# Nanobody replacements against a halobacterial DUF7344 protein

The target is a DUF7344 domain-containing protein from Halobacteria, and the sequence shown may be just one domain of it.

Target: MTVLDQAHGIPIDPDDAFHVMSNSRRRQVLLSLSQSEEPQTASELAREIAAIENLVAPSEVTGEQRTTVYVALIQSHLEMMDDLGVVDYDERGKRVEATEATKPVANHIREITSACYDPEGSE

The site is mainly helical, with adjoining loops, and mixes polar and charged side chains with hydrophobic patches. The binder is a 120-residue nanobody.

Starting design: EVQLVESGGGLVQAGGSLRLSCAASGFTFGIHLMYWYRQAPGKEREWVAAINNDGRTKYADSVKGRFTISRDNSKNTVYLQMNSLKPEDTAVYYCNVYIKPGSPTLNEYWGQGTQVTVSS

Numbering is sequential along each chain, with no antibody scheme applied. All structures and outcomes here are predictions drawn from modelled interfaces, not measurements.

At the start, the binder's CDR1 meets target L31, Q35 and R110, and joins CDR2 along the target stretch from I52 to A57. CDR3 reaches target Q35, E38, Q40, E48, A57 and P58. Every replacement is in the binder, and each mutant is compared with the reference, the best design so far.

## A50M+K58V+S103T

Problem: How does the starting design respond to A50M+K58V in CDR2 and S103T in CDR3?

Solution: It comes out far behind in the prediction, with no reliable pose. Binder K58 normally hydrogen-bonds to the target's N54 backbone and lies against L55, while A50 and S103 only graze target L55 and S36. Valine cannot make that bond and methionine may crowd L55, but the effects cannot be separated.

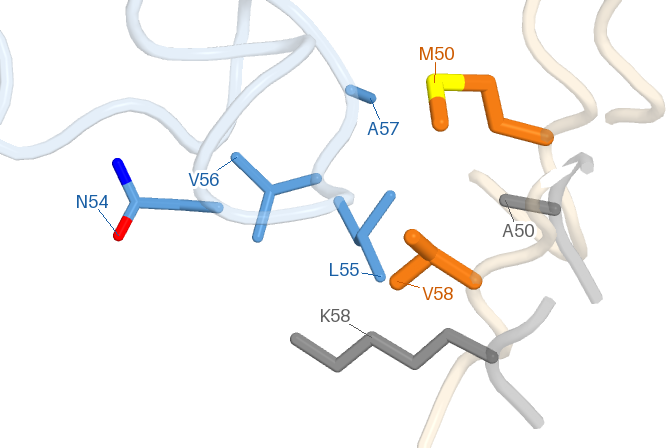
K58V and A50M near target N54, L55, V56 and A57, with old side chains gray, new ones orange and target residues blue. Only one of the repeated predictions is pictured each time, with dashes for its possible hydrogen bonds; the text counts only contacts that most of the models share.

## K100E

Problem: What does K100E, a charge reversal in CDR3, do?

Solution: The prediction puts it far behind. The binder's lysine forms a salt bridge with target E48 and hydrogen-bonds to Q40. The mutant finds no dependable placement, plausibly because glutamate brings like charges together.

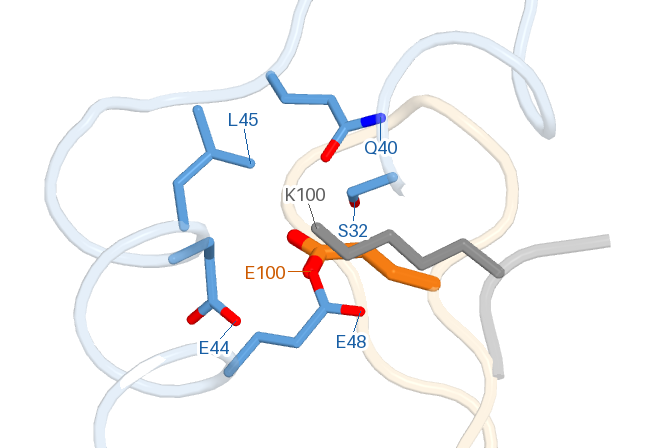
K100E laid onto the reference pose, near target S32, Q40, E44 and E48.

## Y98A

Problem: What if Y98A removes a ring from CDR3?

Solution: This mutant comes out behind, and its pose is uncertain. Binder Y98 rests on target A57 and P58, a nonpolar surface that alanine is probably too small to cover.

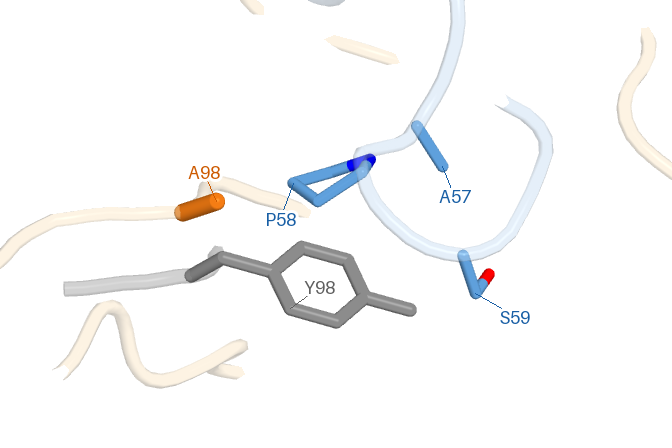
Y98A beside target A57, P58 and S59.

## T57R+K100I+G102H

Problem: How does T57R in CDR2 fare with K100I+G102H in CDR3?

Solution: The combination lands far behind, without a trustworthy pose. Isoleucine cannot keep the lysine's bonds to target Q40 and E48. Binder G102 makes a backbone hydrogen bond with target Q35, which a bulky histidine might disturb, while T57 only brushes target L55. Any of these replacements could contribute.

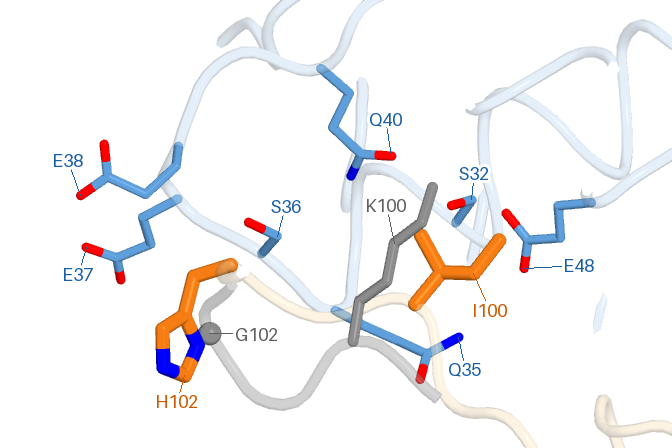
K100I and G102H laid onto the reference pose, near target Q35, E38, Q40 and E48.

## Y98A+K100Q+P104N

Problem: What follows from Y98A+K100Q+P104N, all in CDR3?

Solution: The mutant comes out far behind in the prediction and cannot be placed reliably. Y98A is already unfavorable alone. Glutamine also gives up the charge facing target E48, and asparagine replaces a rigid proline resting on target E38, which may deepen the loss.

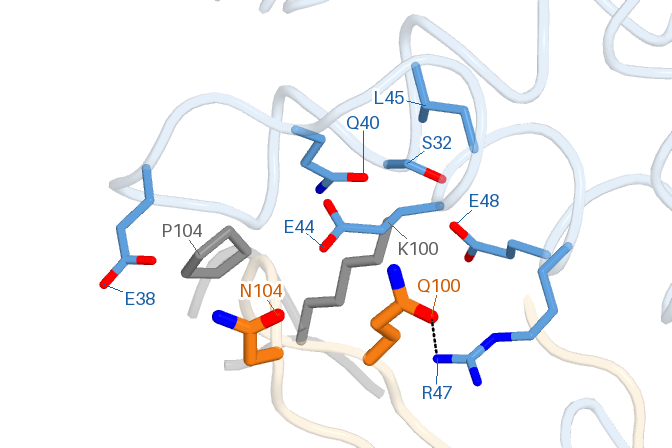
K100Q and P104N near target E38, Q40, E44 and E48.

## H32Y+P104S+L106V

Problem: Where does H32Y in CDR1, with P104S+L106V in CDR3, leave the design?

Solution: Behind the reference, with its binding geometry unresolved. In the reference, binder H32 hydrogen-bonds to target Q35, P104 contacts E38, and L106 lies against E48 and P58. The smaller CDR3 side chains may loosen that packing, though none is tested alone.

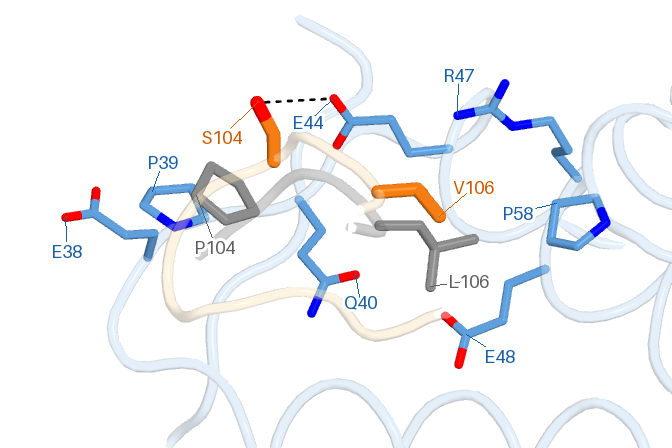
P104S and L106V near target E38, R47, E48 and P58.

## Y98D+S103P+L106M

Problem: How does CDR3 take Y98D+S103P+L106M?

Solution: The design falls far behind, and no convincing pose emerges. Aspartate puts a charge where a ring covers target A57 and P58, a likely mismatch. Proline also constrains the loop near target S36, and methionine alters the side chain facing E48 and P58.

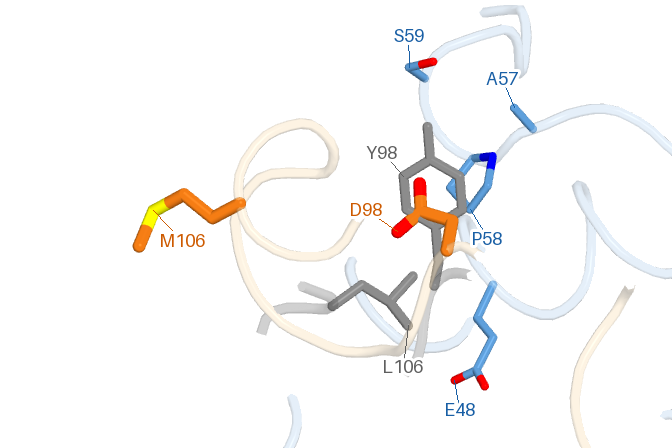
Y98D and L106M near target E48, A57, P58 and S59.

## Y98L

Problem: What happens when Y98L swaps the ring for an aliphatic side chain?

Solution: Leucine comes out far behind, with no settled pose. Hydrophobicity alone seems insufficient against target A57 and P58. Together with the alanine result, this suggests a need for a flat aromatic face, a common partner for proline.

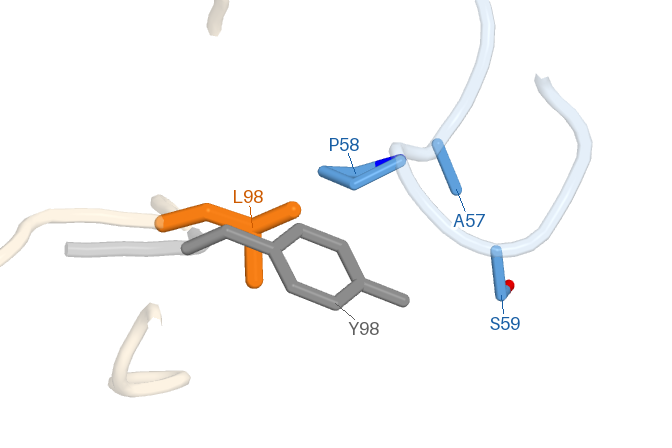
Y98L beside target A57, P58 and S59.

## T57W+P101S+L106R

Problem: What is the effect of T57W in CDR2 plus P101S+L106R in CDR3?

Solution: The prediction leaves this mutant far behind and its placement doubtful. Binder T57 and P101 have only glancing contact with target L55 and Q35, whereas L106 packs against E48 and P58. Tryptophan's bulk or arginine's charge may fit poorly, but the contacts do not identify a cause.

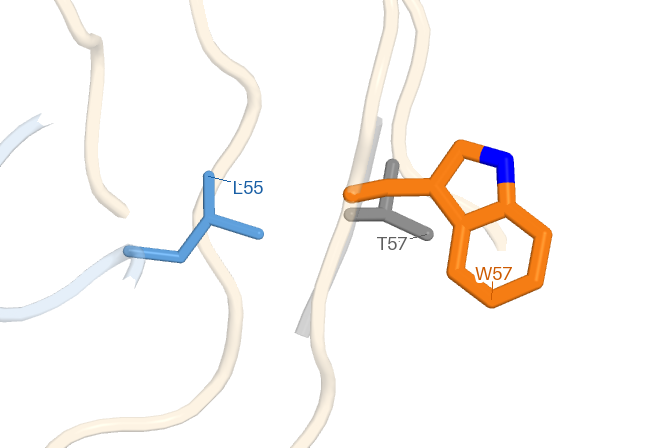
T57W beside target L55.

## N53Y

Problem: What does N53Y in CDR2 change?

Solution: It comes out far ahead in the prediction and becomes the reference. The asparagine scarcely reaches target Q28 and I52, whereas tyrosine packs against target T113 and Y117. The larger ring probably covers helical surface that was going unused.

Elsewhere, binder R56 gains a hydrogen bond to the target's I52 backbone, and binder N73 meets target D118. The gain comes even though binder N52 loses its packing on target L55 and binder D72 approaches the like-charged D118.

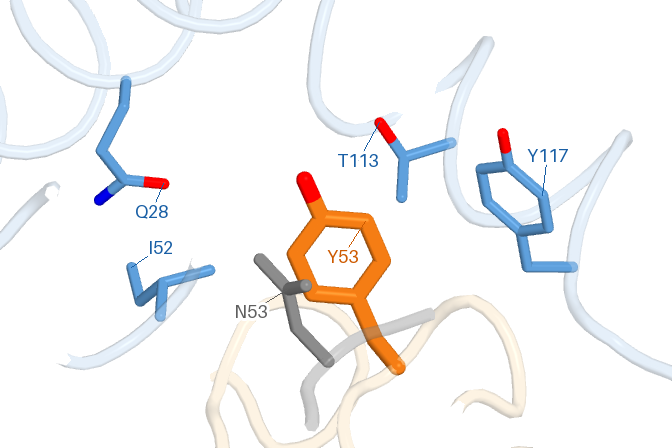
N53Y among target Q28, I52, T113 and Y117.

## T28Q+R56I+K100E

Problem: With Y53 in place, how does T28Q+R56I+K100E perform?

Solution: It ends up far behind, lacking a credible pose. Isoleucine cannot reproduce binder R56's hydrogen bonds to the backbone of target I52 and E53. K100E, already costly alone, replaces a lysine now bonded to target S32, Q40 and E48. Binder T28, in CDR1, only skims target R110.

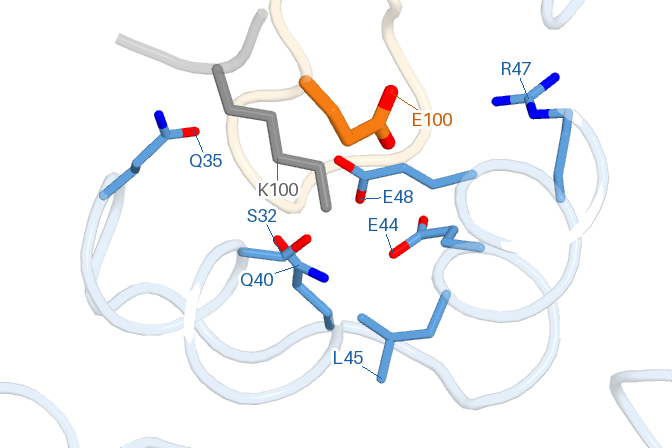
K100E near target S32, Q40, E44 and E48.

## H32Y+Y35F+K100Y

Problem: What comes of H32Y+Y35F in CDR1 together with K100Y in CDR3?

Solution: This mutant comes out ahead, and all three replacements are carried forward. Binder Y100 packs against target E48, giving up the salt bridge and the bonds to S32 and Q40. F35 still covers target V56 and A57 without the old hydrogen bond to V56. Y32, like the histidine it replaces, makes little contact with target Q35.

The pose shifts: binder T28 and I31 engage target Q35, binder R19 pairs with target E120, and the D72 repulsion disappears, while binder Y53 and D54 leave target Y117. This rearrangement may explain the gain, which no single replacement can claim. Position 100 evidently does not require a positive charge.

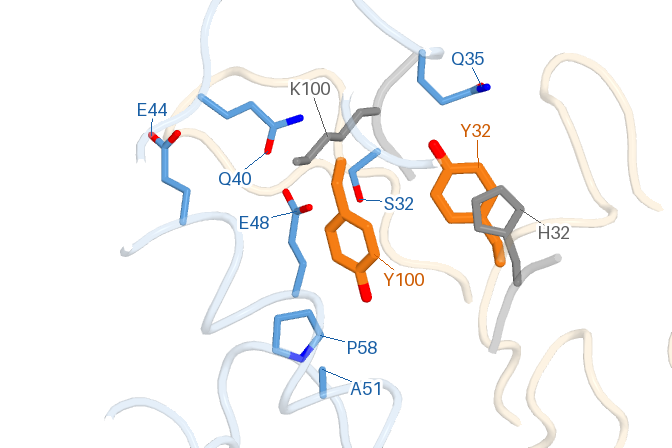
K100Y and H32Y near target S32, Q35, Q40 and E48.

## T28S+L33W+L106V

Problem: How does the new reference handle T28S+L33W in CDR1 and L106V in CDR3?

Solution: The mutant drops far behind, and its pose cannot be trusted. Binder L33 sits against target L55, where tryptophan may be too large. The other replacements shorten side chains that hydrogen-bond to target Q35 and pack on P58, so the cause stays open.

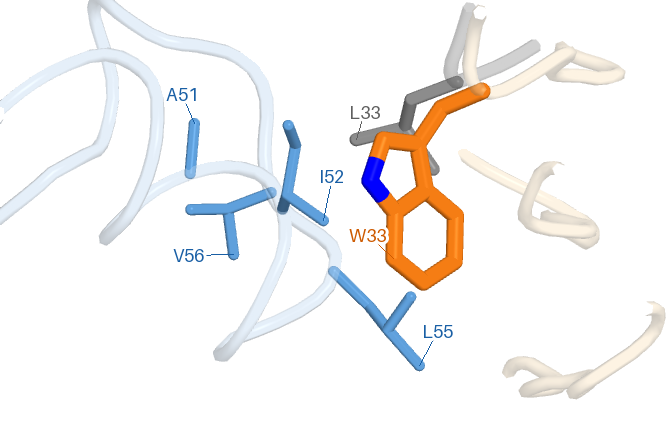
L33W near target A51, I52, L55 and V56.

## I31K

Problem: What does I31K do in CDR1?

Solution: Lysine comes out far behind in the prediction. The binder's isoleucine packs against target Q35 and R110, but lysine merely brushes Q35. Binder T28 loses its bond to Q35, Y53 leaves target L31, and R19 parts from target E120. A positive charge near R110, in place of a compact hydrophobic group, probably unsettles the wider interface.

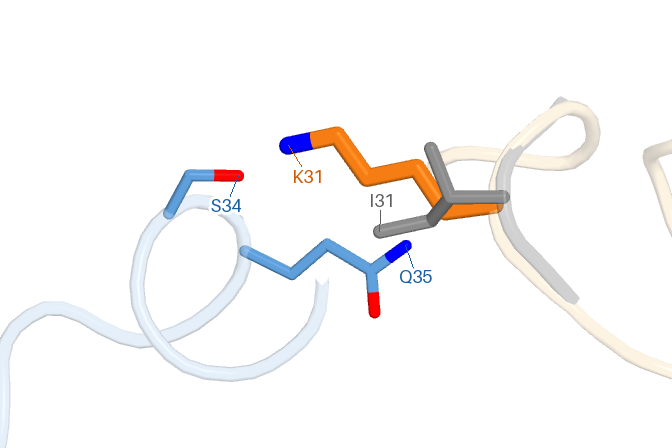
I31K near target S34 and Q35, with the old binder laid onto the new pose.

## Y98F+P101R+S103G

Problem: Where does Y98F+P101R+S103G in CDR3 stand?

Solution: Ahead in the prediction, making it the new reference. Binder F98 keeps the packing on target A57 and P58, so the hydroxyl appears dispensable. R101 and G103 turn marginal contacts into backbone hydrogen bonds with target S36 and E44, respectively, perhaps because the loop is freer to adjust.

Binder T28 also gains packing on target R110, and L33 on target A51 and I52, while binder R19 and Y79 lose target E120. The credit belongs to the replacements as a group.

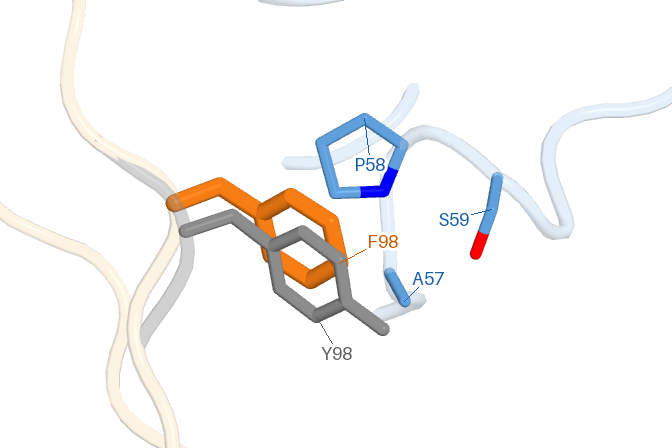
Y98F beside target A57, P58 and S59.

## Y53Q+R56H+Y100F

Problem: What results from Y53Q+R56H in CDR2 and Y100F in CDR3?

Solution: The mutant comes out far behind. Binder Q53 keeps the tyrosine's hydrogen bond to target Q28 but loses its packing on L31 and T113. H56 drops the arginine's bonds to the target backbone. In the current reference, binder Y100 hydrogen-bonds to target Q28 and packs on S32 and Q35, whereas F100 lies against E48 and P58.

Binder T28 also loses its bond to target Q35. New bonds from binder Y32 to target Q35 and from binder N52 to target I52 apparently cannot make up for the combined losses.

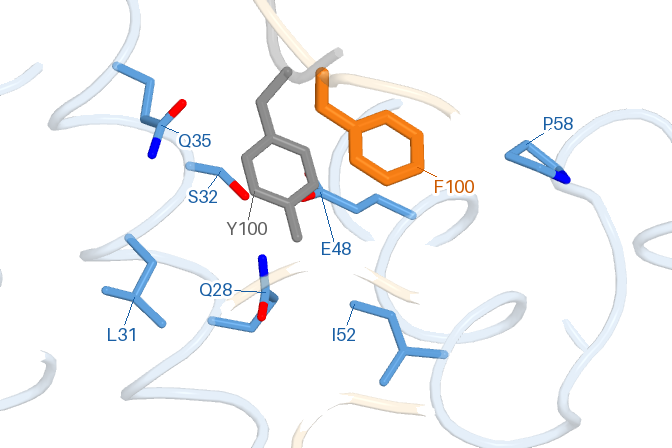
Y100F near target Q28, S32, Q35, E48 and P58.

## Y100N

Problem: How does Y100N fare by itself?

Solution: The prediction places it behind. Asparagine hydrogen-bonds to target Q40 and E48 but gives up the tyrosine's contacts with Q28, S32 and Q35. Packing also lapses between binder T28, L33 and L106 and target R110, A51 and R47, respectively. Tyrosine's reach and ring seem to matter more than extra hydrogen bonds.

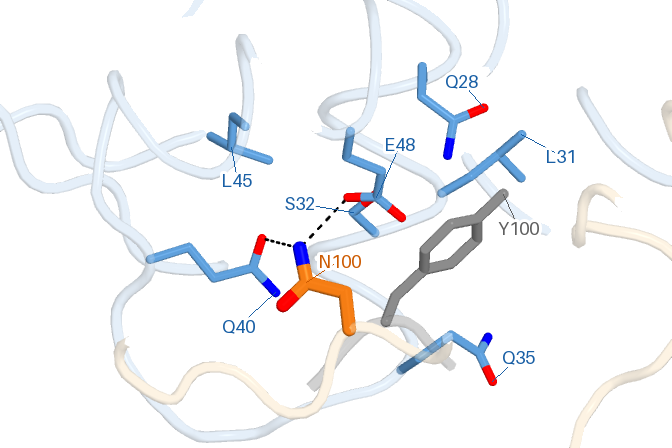
Y100N near target Q28, S32, Q35, Q40 and E48.

## What this target wants from a binder

The best design carries H32Y+Y35F+N53Y+Y98F+K100Y+P101R+S103G. It comes out far ahead of the start in the prediction, and its modelled interface is confident.

Final design: EVQLVESGGGLVQAGGSLRLSCAASGFTFGIYLMFWYRQAPGKEREWVAAINYDGRTKYADSVKGRFTISRDNSKNTVYLQMNSLKPEDTAVYYCNVFIYRGGPTLNEYWGQGTQVTVSS

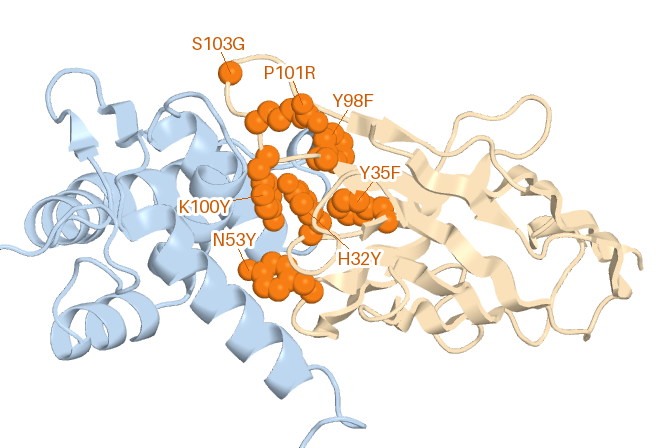
The final complex, with the target pale blue, the binder pale orange and side chains that differ from the start as orange spheres.

The predictions favor aromatic side chains at binder positions 53, 98 and 100. Y53 covers target L31 and T113 and bonds to Q28. Position 98 suits phenylalanine or tyrosine against target A57 and P58. Y100 lies along target S32 and Q35 and also bonds to Q28. Hydrophobic I31 suits the patch formed by target L31, Q35 and R110.

Other contacts are supported less directly, since their positions are never changed alone. Binder L33, F35 and L106 provide nonpolar packing along the target from R47 to S59. Binder R56 and K58 donate hydrogen bonds to the target backbone at I52 to N54, T28 bonds to target Q35, and the CDR3 backbone meets target S36 and E44.

The predictions argue against lysine at binder position 31, alanine or leucine at 98, and glutamate or asparagine at 100. Overall they favor well-fitted rings and hydrophobic packing, supported by hydrogen bonds, over any particular salt bridge.